# Editing an antibody Fv against a ParE-like toxin

The target was the ParE-like toxin of a bacterial type II ParDE toxin-antitoxin system.

Target sequence: MSRRLLFLPDARREFLSAVALYEEARPGLGAEFARAVEQAAGRALAFPRSGEPSVADTRCVGVAGFPFSLSYRSQGDGALLVLAVARPSRWNYWGGVTRRG

Starting Fv, its residues marked VH or VL and numbered sequentially along each chain: VH: EVQLVESGGGLVQPGKSLKLSCEASGFTFSKYAMHWVRQAPGRGLESVAYIRNDGSKIKYADAVKGRFTVSRDNAKNLLFLQMNILKSEDTAMYYCARNDSNKGYWGQGTMVTVSS VL: DIQMTQSPSSLPASLGDRVTINCQASQDDFGLLNWYQQKPGKAPKLLIYYTNKLADGVPSRFSGSGSGRDSSFTISSLESEDIGSYYCQQGLSPLGTFGPGTKLEIK

Predicted complex (target, then binder):
């Protein structure tokens, strides 16, 4: 049974904004970032409890090679809800994740 | 074996023009953005110009805007730097470099000396 | 343009020392920070890319770290062939500005 990955609107916006930022920096780098996010999401889908526990019943997984993390929560039907695609070291990042979802 | 070979440097008087070339080989030139970087004698590295792989985006350092023009010929694997209204502070070794994340491919440089 | 600073500007050190060079960008570099070594009379050589990744063929005594605007470069045990100048470079803007450099000298 394959799980589904769902992005909240805020997480989708953060993801697309980062893709655009990296693509502007170097042609093709946005695609590399997108692949790294997909791989991070794949790890979270395969092992939902392996992410670093966080506030409000969320978990974090790092985006390999980039200073970003995915914040996610398991859904009851086997889907993962991605709440944020953001830099994990920002204090207001944690406050923002608490208000989502 | 990736190679970048600069040419066209030399001694030139202030106010004059000079055109540098960089010939690329060993890779698909049209896939990579390119840079010109210079280094004045005894000084640090200074980015001069950037040109995207298809030529659609160009950036210049403030010190050379309006005087220098970067261009490329992807069919001939050539990168160019047209330098107009040269000043003594433009005296430097000029390198071409390939834009990528994990490789440091630079030419050996060509020396430009602007002196009366 | 993104402004880069680097400290120290000159660094005398002894063989075997742990050496650290600091770099600061005028804004968040989003992990796109490189380190170059330059020997006299030579083109620069890429050592570290994406803040902390070693370029091919670079010895493991070299490392990088950083977050936000701040990055550092470390040589864990200085060797005689490490003499030269070291430059950070941000890769976020297309122009790719360099720091002013650090001259590493062996006492």
């Amino acid at each position: 049974m394959s799980r589904r990955l769902l992005f909240l609107p805020d997480a989708r916006r953060e993801f697309l904004s980062a893709v655009a930022l990296y693509e502007e920096a170097r042609p093709g780098l946005g695609a590399e970032f997108a692949r790294a996010v997909e791989q991070a999401a794949g790890r979270a889908l395969a092992f939902p409890r392996s992410g670093e526990p966080s506030v409000a019943d969320t978990r974090c997984v790092g985006v390999a090679g980039f200073p970003f993390s995915l914040s996610y929560r398991s859904q009851g039907d086997g889907a993962l809800l991605v709440l944020a695609v953001a830099r994990p070291s920002r204090w207001n990042y944690w406050g923002g994740v608490t208000r989502r979802g | 074996e990736v190679q970048l070979v600069e040419s066209g440097g030399g001694l030139v008087q202030p106010g004059k023009s000079l055109k540098l070339s960089c010939e690329a080989s060993g890779f698909t030139f049209s896939k990579y953005a390119m840079h010109w970087v210079r280094q004045a004698p005894g000084r640090g590295l200074e980015s001069v110009a950037y040109i995207r792989n298809d030529g659609s985006k160009i950036k210049y350092a403030d010190a050379v805007k309006g005087r220098f023009t970067v261009s490329r010929d992807n069919a001939k694997n050539l990168l160019f730097l047209q330098m107009n209204i040269l000043k003594s502070e433009d005296t430097a070794m000029y390198y071409c470099a390939r834009n990528d994340s994990n490789k440091g491919y630079w030419g050996q440089g060509t020396m430009v000396t602007v002196s009366s | 343009d993104i402004q880069m600073t680097q400290s120290p500007s000159s660094l005398p050190a002894s063989l075997g020392d742990r050496v650290t060079i600091n770099c600061q960008a005028s804004q968040d570099d989003f992990g796109l920070l490189n380190w170059y070594q330059q020997k006299p009379g030579k083109a620069p050589k890429l050592l570290i890319y994406y803040t902390n990744k070693l370029a091919d063929g670079v010895p493991s005594r070299f490392s990088g770290s950083g977050s936000g605007r701040d990055s550092s470069f470390t040589i864990s045990s200085l060797e005689s062939e490490d003499i030269g100048s070291y430059y950070c470079q941000q890769g976020l803007s297309p122009l790719g500005t360099f720091g002013p450099g650090t001259k590493l000298e062996i006492k």

All structures and outcomes below were predicted by computation, and none was verified by measurement.

## Variant 1

The starting Fv served as the template for VH p.Asn99Leu + VL p.Asp28Ser. VH Asn99 had rested against target Arg26, and VL Asp28 had formed a salt bridge with target Arg87.

In a word, the prediction was worse, and by a wide margin. The variant could not be placed reliably. Losing the charge pair may have hurt, but the edits were not separated.

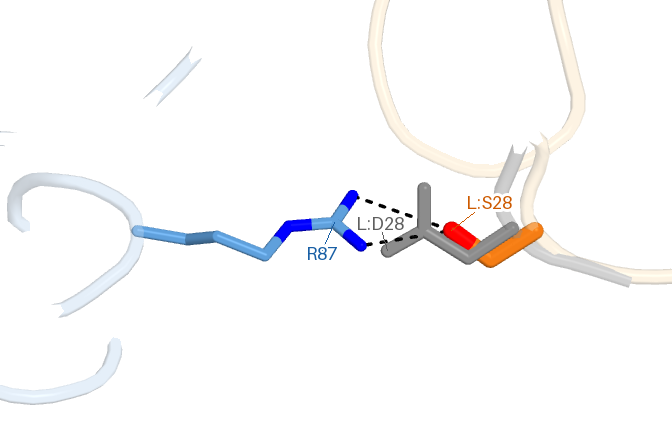
VL p.Asp28Ser beside target Arg87, with the old side chain gray, the new one orange and target residues blue. Each close-up shows one of several predicted models, with close polar atoms joined by dashes; the text counts only contacts that most of the models share.

## Variant 2

VH p.Asp100Ile + VL p.Pro94Gln changed two peripheral residues: the aspartate had grazed target Arg26, and the proline Glu24 and Ala25.

The swap left a predicted binder about as good as the template. VL Gln94 hydrogen-bonded to both backbone and side chain of target Glu24, perhaps only repaying the cost of displacing water. VH Ile100 remained marginal, and neither edit was kept.

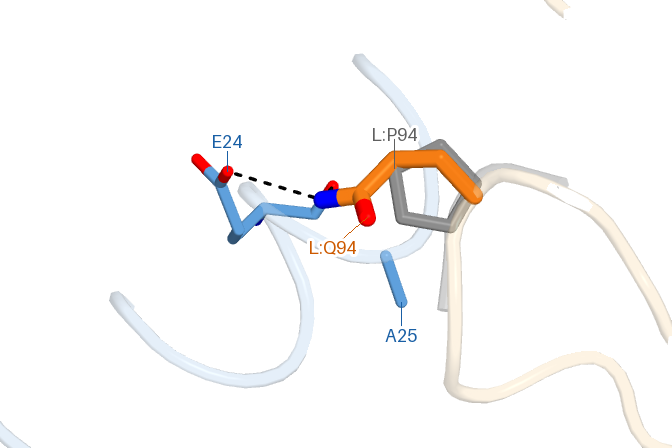
VL p.Pro94Gln with target Glu24 and Ala25.

## Variant 3

VH p.Asp100Ser removed the same acidic side chain at the edge of target Arg26.

Here the edit kept predicted binding steady and was set aside. The serine also just brushed Arg26, while VH Asn53 gained contact with target Pro27. The carboxylate apparently contributed little.

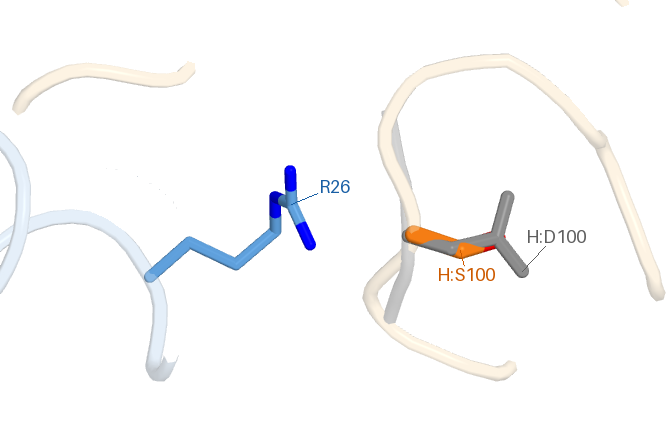
VH p.Asp100Ser near target Arg26.

## Variant 4

VH p.Ser101Trp + VL p.Gly91Thr enlarged residues that had scarcely reached target Arg26 and Ala25, respectively.

Calculations indicated that the pair was roughly neutral toward complex formation, so the template stood. The tryptophan found no lasting partner and the threonine only skimmed Ala25, suggesting that the added bulk buried little target surface.

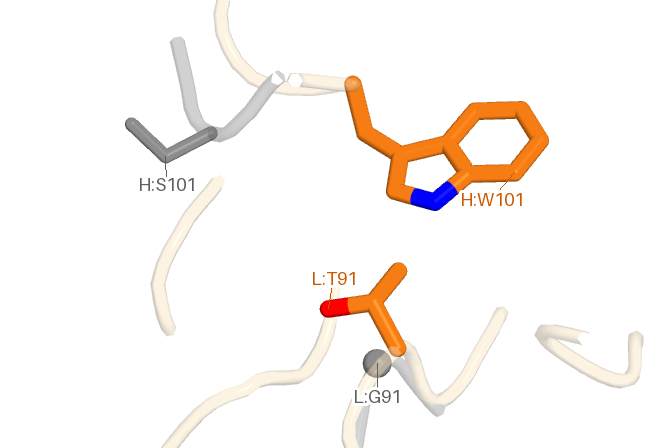
VH p.Ser101Trp + VL p.Gly91Thr, with the old binder laid onto the new pose and no target residue near enough to draw.

## Variant 5

In VH p.Arg52Leu + VL p.Phe30Gln, the outgoing arginine had paired with target Glu23 and leaned on Pro27. The phenylalanine had nestled among target Leu21, Tyr22, Phe68 and Arg87, its backbone hydrogen-bonded to Tyr22.

With these edits, modelled binding appeared greatly diminished. No dependable pose emerged. Removing a salt bridge, putting an amide into a largely hydrophobic patch, or both could have been responsible.

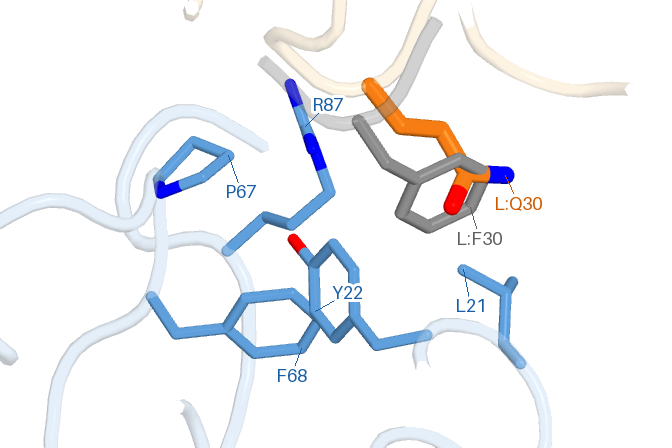
VL p.Phe30Gln, laid onto the earlier design's pose, with target Leu21, Tyr22, Pro67, Phe68 and Arg87.

## Variant 6

VL p.Phe30Leu exchanged the ring in that same patch for an aliphatic side chain.

Binding was expected to persist essentially unchanged, and the edit was not retained. Leucine kept the backbone hydrogen bond and the packing with target Leu21, Tyr22 and Phe68, though not Arg87, while VH Asn53 reached target Pro27. Hydrophobicity seemed to matter more here than aromaticity.

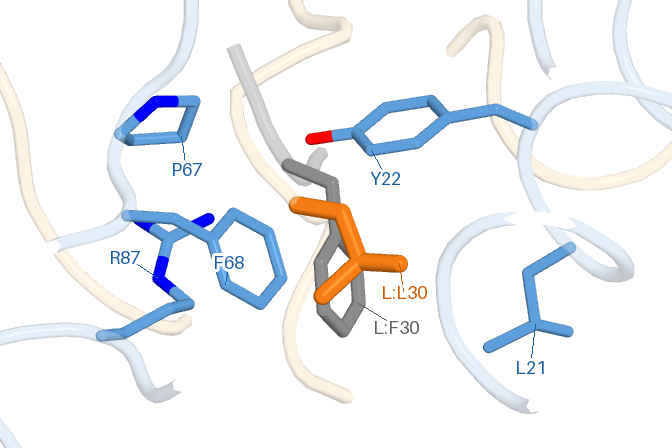
VL p.Phe30Leu among target Leu21, Tyr22, Pro67, Phe68 and Arg87.

## Variant 7

VH p.Gly104Asp replaced a CDR-H3 glycine that had made no consistent target contact.

Summed up in a word, the prediction was better, and this variant became the template. The aspartate had no steady partner either. The VH Asn99 backbone gained a hydrogen bond to target Arg26, while VH Arg52 lost its salt bridge to Glu23 and VL Tyr50 its hydrogen bond to Arg26. These contacts did not explain the gain; a less flexible loop or longer-range attraction to Arg26 might have contributed.

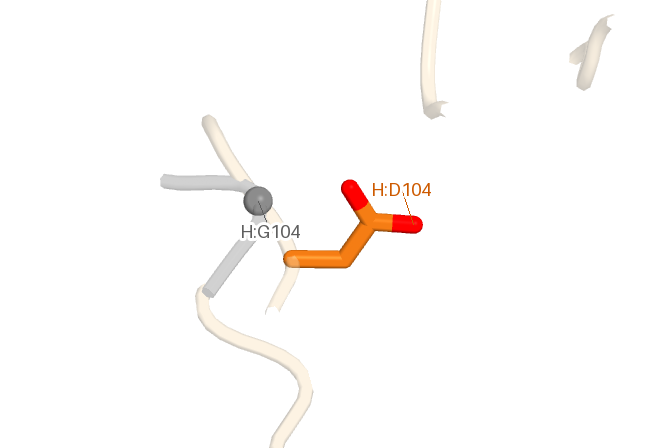
VH p.Gly104Asp, with no target residue close enough to draw.

## Variant 8

VH p.Asn99Phe + VL p.Pro94Gly altered the asparagine whose backbone now bonded to target Arg26, and the proline bordering Glu24 and Ala25.

Swapping these in left a far weaker predicted binder. VH Phe99 hardly reached Arg26, and VL Gly94 stayed peripheral. VH Arg52 and VL Tyr50 recovered their bonds to target Glu23 and Arg26 without rescuing it. Crowding in CDR-H3 or a looser CDR-L3 was plausible.

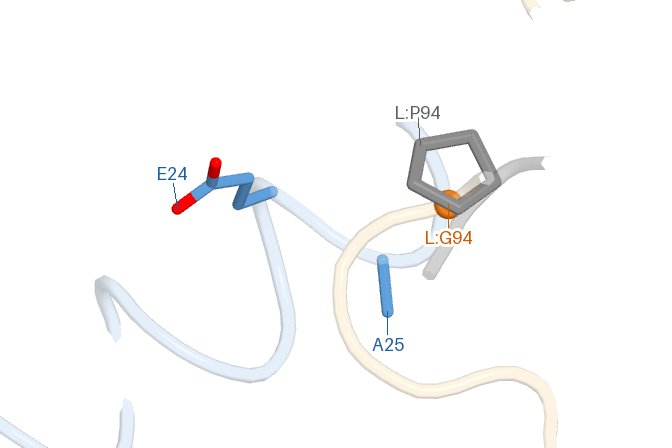
VL p.Pro94Gly beside target Glu24 and Ala25.

## Variant 9

VL p.Leu32Met + VL p.Leu92Val replaced two leucines, the first lying against target Tyr22 and Leu29, the second against Leu21.

Here the edits lowered predicted binding sharply. The pose moved; methionine kept both partners, but valine lost Leu21 and merely grazed Ala25. Its shorter reach was a likely, though unisolated, cause.

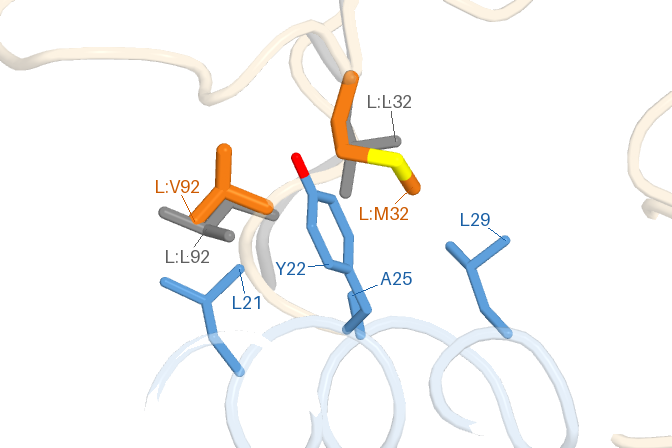
VL p.Leu32Met + VL p.Leu92Val with target Leu21, Tyr22, Ala25 and Leu29.

## Variant 10

VL p.Tyr50Met + VL p.Pro94Leu changed a tyrosine resting on target Leu29 and the proline near Glu24 and Ala25.

Calculations rated the pair about neutral toward complex formation, and it was not carried forward. In a shifted pose, methionine met target Tyr22, Leu29 and Phe66, and leucine met Glu24. VH Tyr32 reached Pro27, while VH Tyr50 and VH Arg52 took over Glu24 from VH Lys57. Losing the VH Asn99 bond to Arg26 and the VL Leu32 contact with Leu29 may have offset these gains.

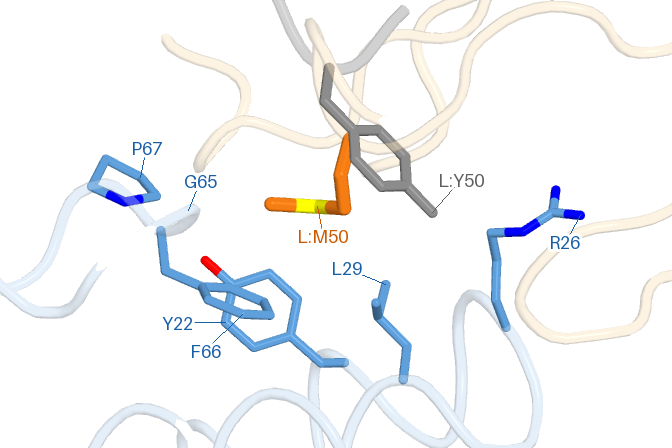
VL p.Tyr50Met with target residues including Tyr22, Leu29 and Phe66.

## Variant 11

VH p.Lys57Asp + VH p.Ser101Gly reversed a charge paired with target Glu24 and trimmed a serine at the fringe of Arg26.

In their presence, computed binding appeared severely diminished. No pose could be trusted. Repulsion from Glu24 was a reasonable suspect, as was added loop flexibility.

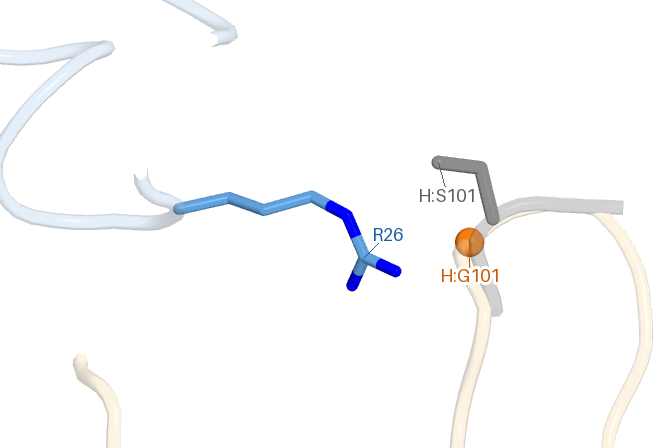
VH p.Ser101Gly, laid onto the earlier design's pose, near target Arg26.

## Variant 12

VL p.Phe30Tyr + VL p.Tyr50Val added a hydroxyl to the ring among target Leu21, Tyr22, Phe68 and Arg87, and shrank the residue on Leu29.

With both applied, binding was predicted to strengthen, making this the new template. VL Tyr30 kept the phenylalanine's contacts, and VL Val50 touched both Leu29 and Phe66. The pose shifted: VH Tyr32 met target Pro27, and VH Tyr50 and VH Arg52 bound Glu24, with the same losses as in variant 10. Compact valine may have fitted the hydrophobic surface better, but neither edit was tested alone.

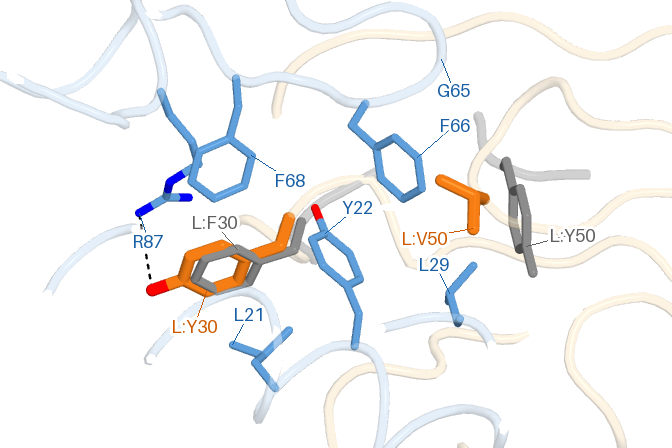
VL p.Phe30Tyr + VL p.Tyr50Val with target residues including Leu21, Tyr22, Leu29, Phe66 and Phe68.

## Variant 13

VH p.Tyr32Gly + VL p.Tyr49Glu removed two rings. The first had covered target Pro27; the second, a framework residue, had lain against Arg26, Leu29 and Glu32, hydrogen-bonding to the last.

The predicted verdict, in brief, was much worse. The Fv found no convincing placement. Lost packing, or a new carboxylate facing target Glu32, could have accounted for that.

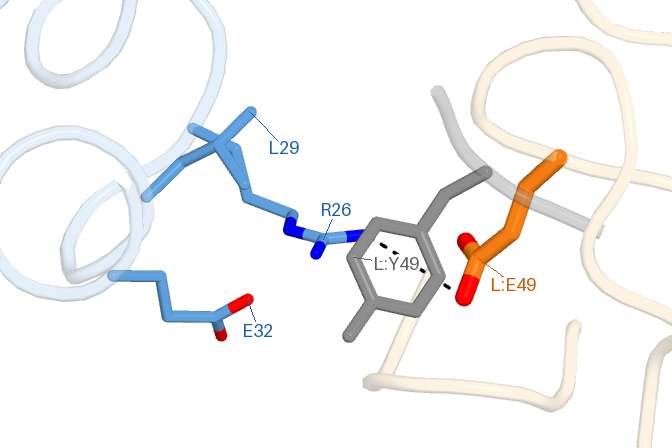
VL p.Tyr49Glu with target Arg26, Leu29 and Glu32.

## Variant 14

Before VH p.Tyr50Phe + VH p.Ser101Gly, the tyrosine had hydrogen-bonded to target Glu24. In this template the serine had touched target Gly28 and Leu29 and bonded to Glu32, its backbone holding Arg26 and Pro27.

The swap left a much weaker binder in the model. VH Phe50 lost steady contact, and VH Gly101 kept only the backbone bonds. Each edit removed a hydroxyl suited to a target carboxylate, so either could have been costly.

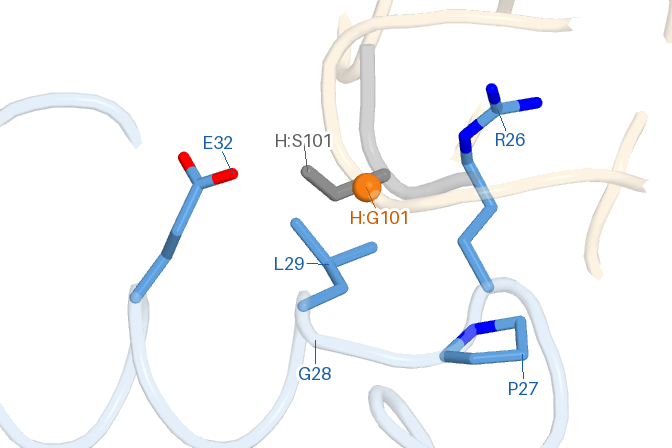
VH p.Ser101Gly with target Arg26, Pro27, Gly28, Leu29 and Glu32.

## Variant 15

VH p.Tyr50Phe + VL p.Leu32Phe removed the hydroxyl bonded to target Glu24 and enlarged a leucine then seated on Tyr22 and Ala25.

Here the pair lowered predicted binding greatly. VH Phe50 again disengaged. VL Phe32 added target Leu21, but VL Tyr30 lost Leu21 and Phe68, suggesting competition for space. New links from VH Lys57 to Glu24 and VH Asn99 to the Ala25 backbone did not compensate. The edit shared with variant 14 was suspect, though never isolated.

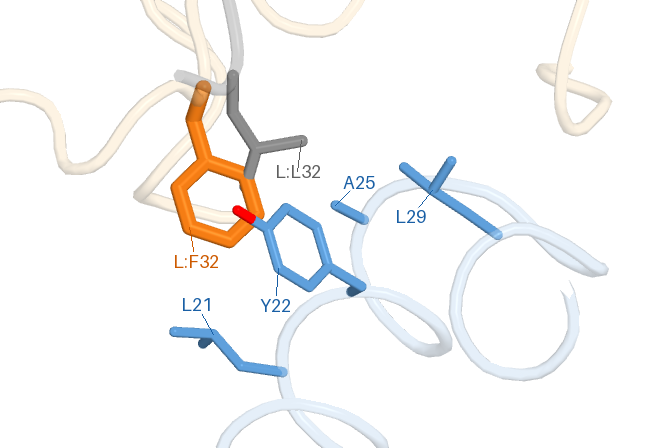
VL p.Leu32Phe with target Leu21, Tyr22, Ala25 and Leu29.

## Variant 16

VH p.Asp104Val replaced the aspartate introduced earlier, which in this template formed a salt bridge with target Arg26.

Calculations indicated that the edit disfavored complex formation. Valine only brushed Arg26, VH Asn99 lost its packing there, and VH Ser101 released target Leu29 and Glu32. The charge pair probably helped seat the surrounding loop.

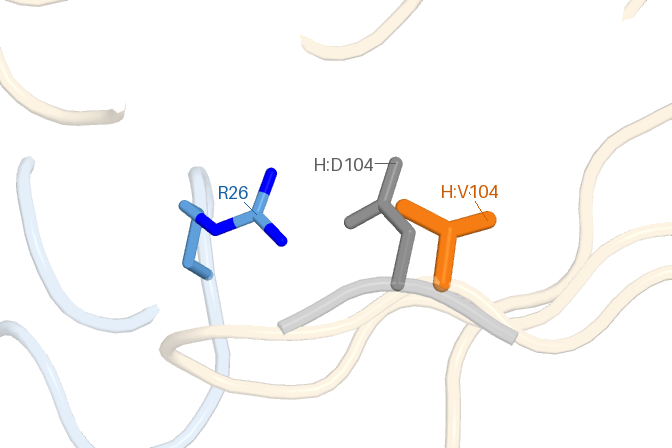
VH p.Asp104Val beside target Arg26.

## Variant 17

VL p.Lys53Asn shortened a side chain that had lain along target Gly65 and Phe66.

In its presence, predicted binding appeared unaffected, and the template was kept. Asparagine hydrogen-bonded to the Gly65 backbone and VL Tyr36 to target Arg26, while VH Tyr32 left Pro27 and the VH Lys103 backbone released Arg26. Gains and losses seemed to cancel.

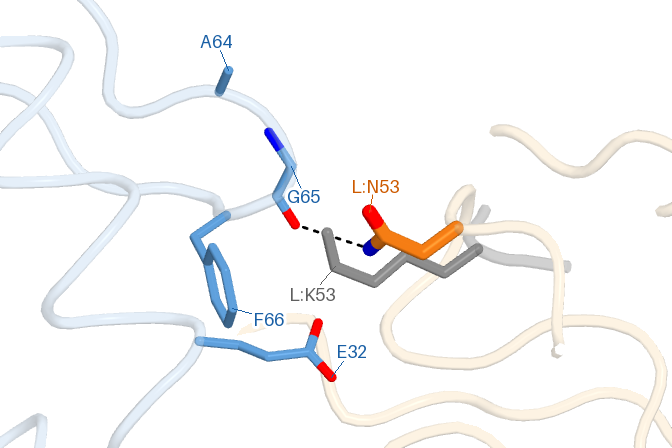
VL p.Lys53Asn with target Glu32, Ala64, Gly65 and Phe66.

## Variant 18

VL p.Val50Phe put a ring where valine had touched target Leu29 and Phe66.

With this edit applied, binding was expected to weaken. Phenylalanine kept both partners, but the pose shifted: VH Tyr32 left target Pro27, and VH Tyr50 and VH Arg52 ceded Glu24 to VH Lys57. This echoed the arrangement with VL Tyr50, suggesting that a rigid ring here changed how VH sat.

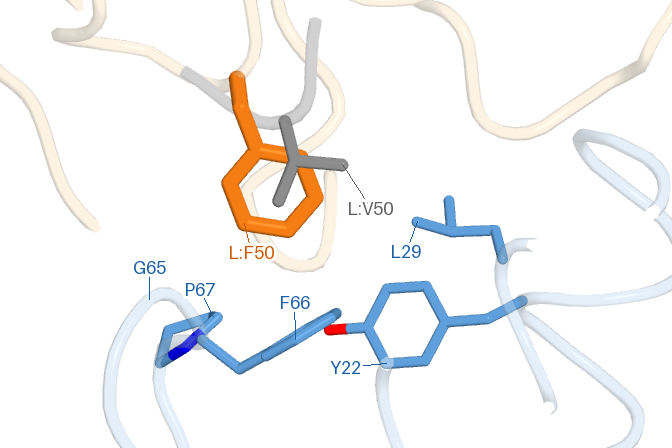
VL p.Val50Phe with target Tyr22, Leu29, Gly65, Phe66 and Pro67.

## The final design and what the target favored

Variant 12 was the best overall, carrying VH p.Gly104Asp + VL p.Phe30Tyr + VL p.Tyr50Val. It was predicted to be far better than the start, with moderate confidence in its interface.

Final sequence: VH: EVQLVESGGGLVQPGKSLKLSCEASGFTFSKYAMHWVRQAPGRGLESVAYIRNDGSKIKYADAVKGRFTVSRDNAKNLLFLQMNILKSEDTAMYYCARNDSNKDYWGQGTMVTVSS VL: DIQMTQSPSSLPASLGDRVTINCQASQDDYGLLNWYQQKPGKAPKLLIYVTNKLADGVPSRFSGSGSGRDSSFTISSLESEDIGSYYCQQGLSPLGTFGPGTKLEIK

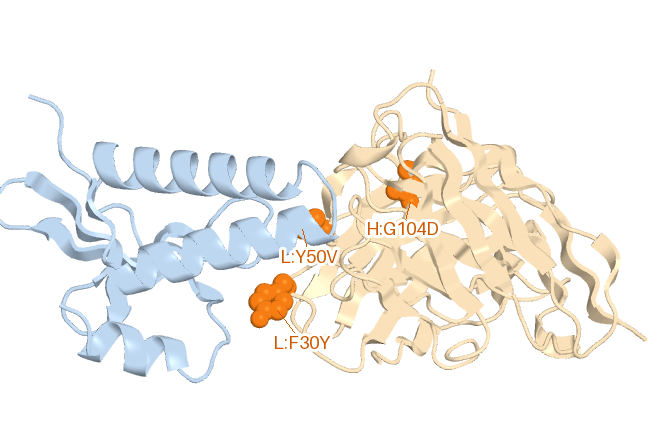
The final complex, with the target pale blue, the binder pale orange and side chains that differ from the start as orange spheres.

The predictions favored hydrophobic VL side chains of suitable size over target Leu21, Tyr22, Leu29, Phe66 and Phe68: an aromatic or leucine at VL 30, leucines at VL 32 and VL 92, and valine rather than a ring at VL 50. They also favored CDR-H3 holding target Arg26 through backbone bonds and an acid at VH 104.

Evidence from paired edits supported keeping VL Asp28 for target Arg87, VH Asn99 beside Arg26, VH Tyr32 on Pro27, VH Tyr50 and VH Arg52 at Glu24, and the hydroxyls of VH Ser101 and VL Tyr49 at Glu32. VH 100 and VL 53 tolerated the changes tried. On the whole, the predictions argued against putting acids opposite the target's glutamates, stripping those glutamates of hydrogen-bond donors, or placing a polar amide in the hydrophobic patch.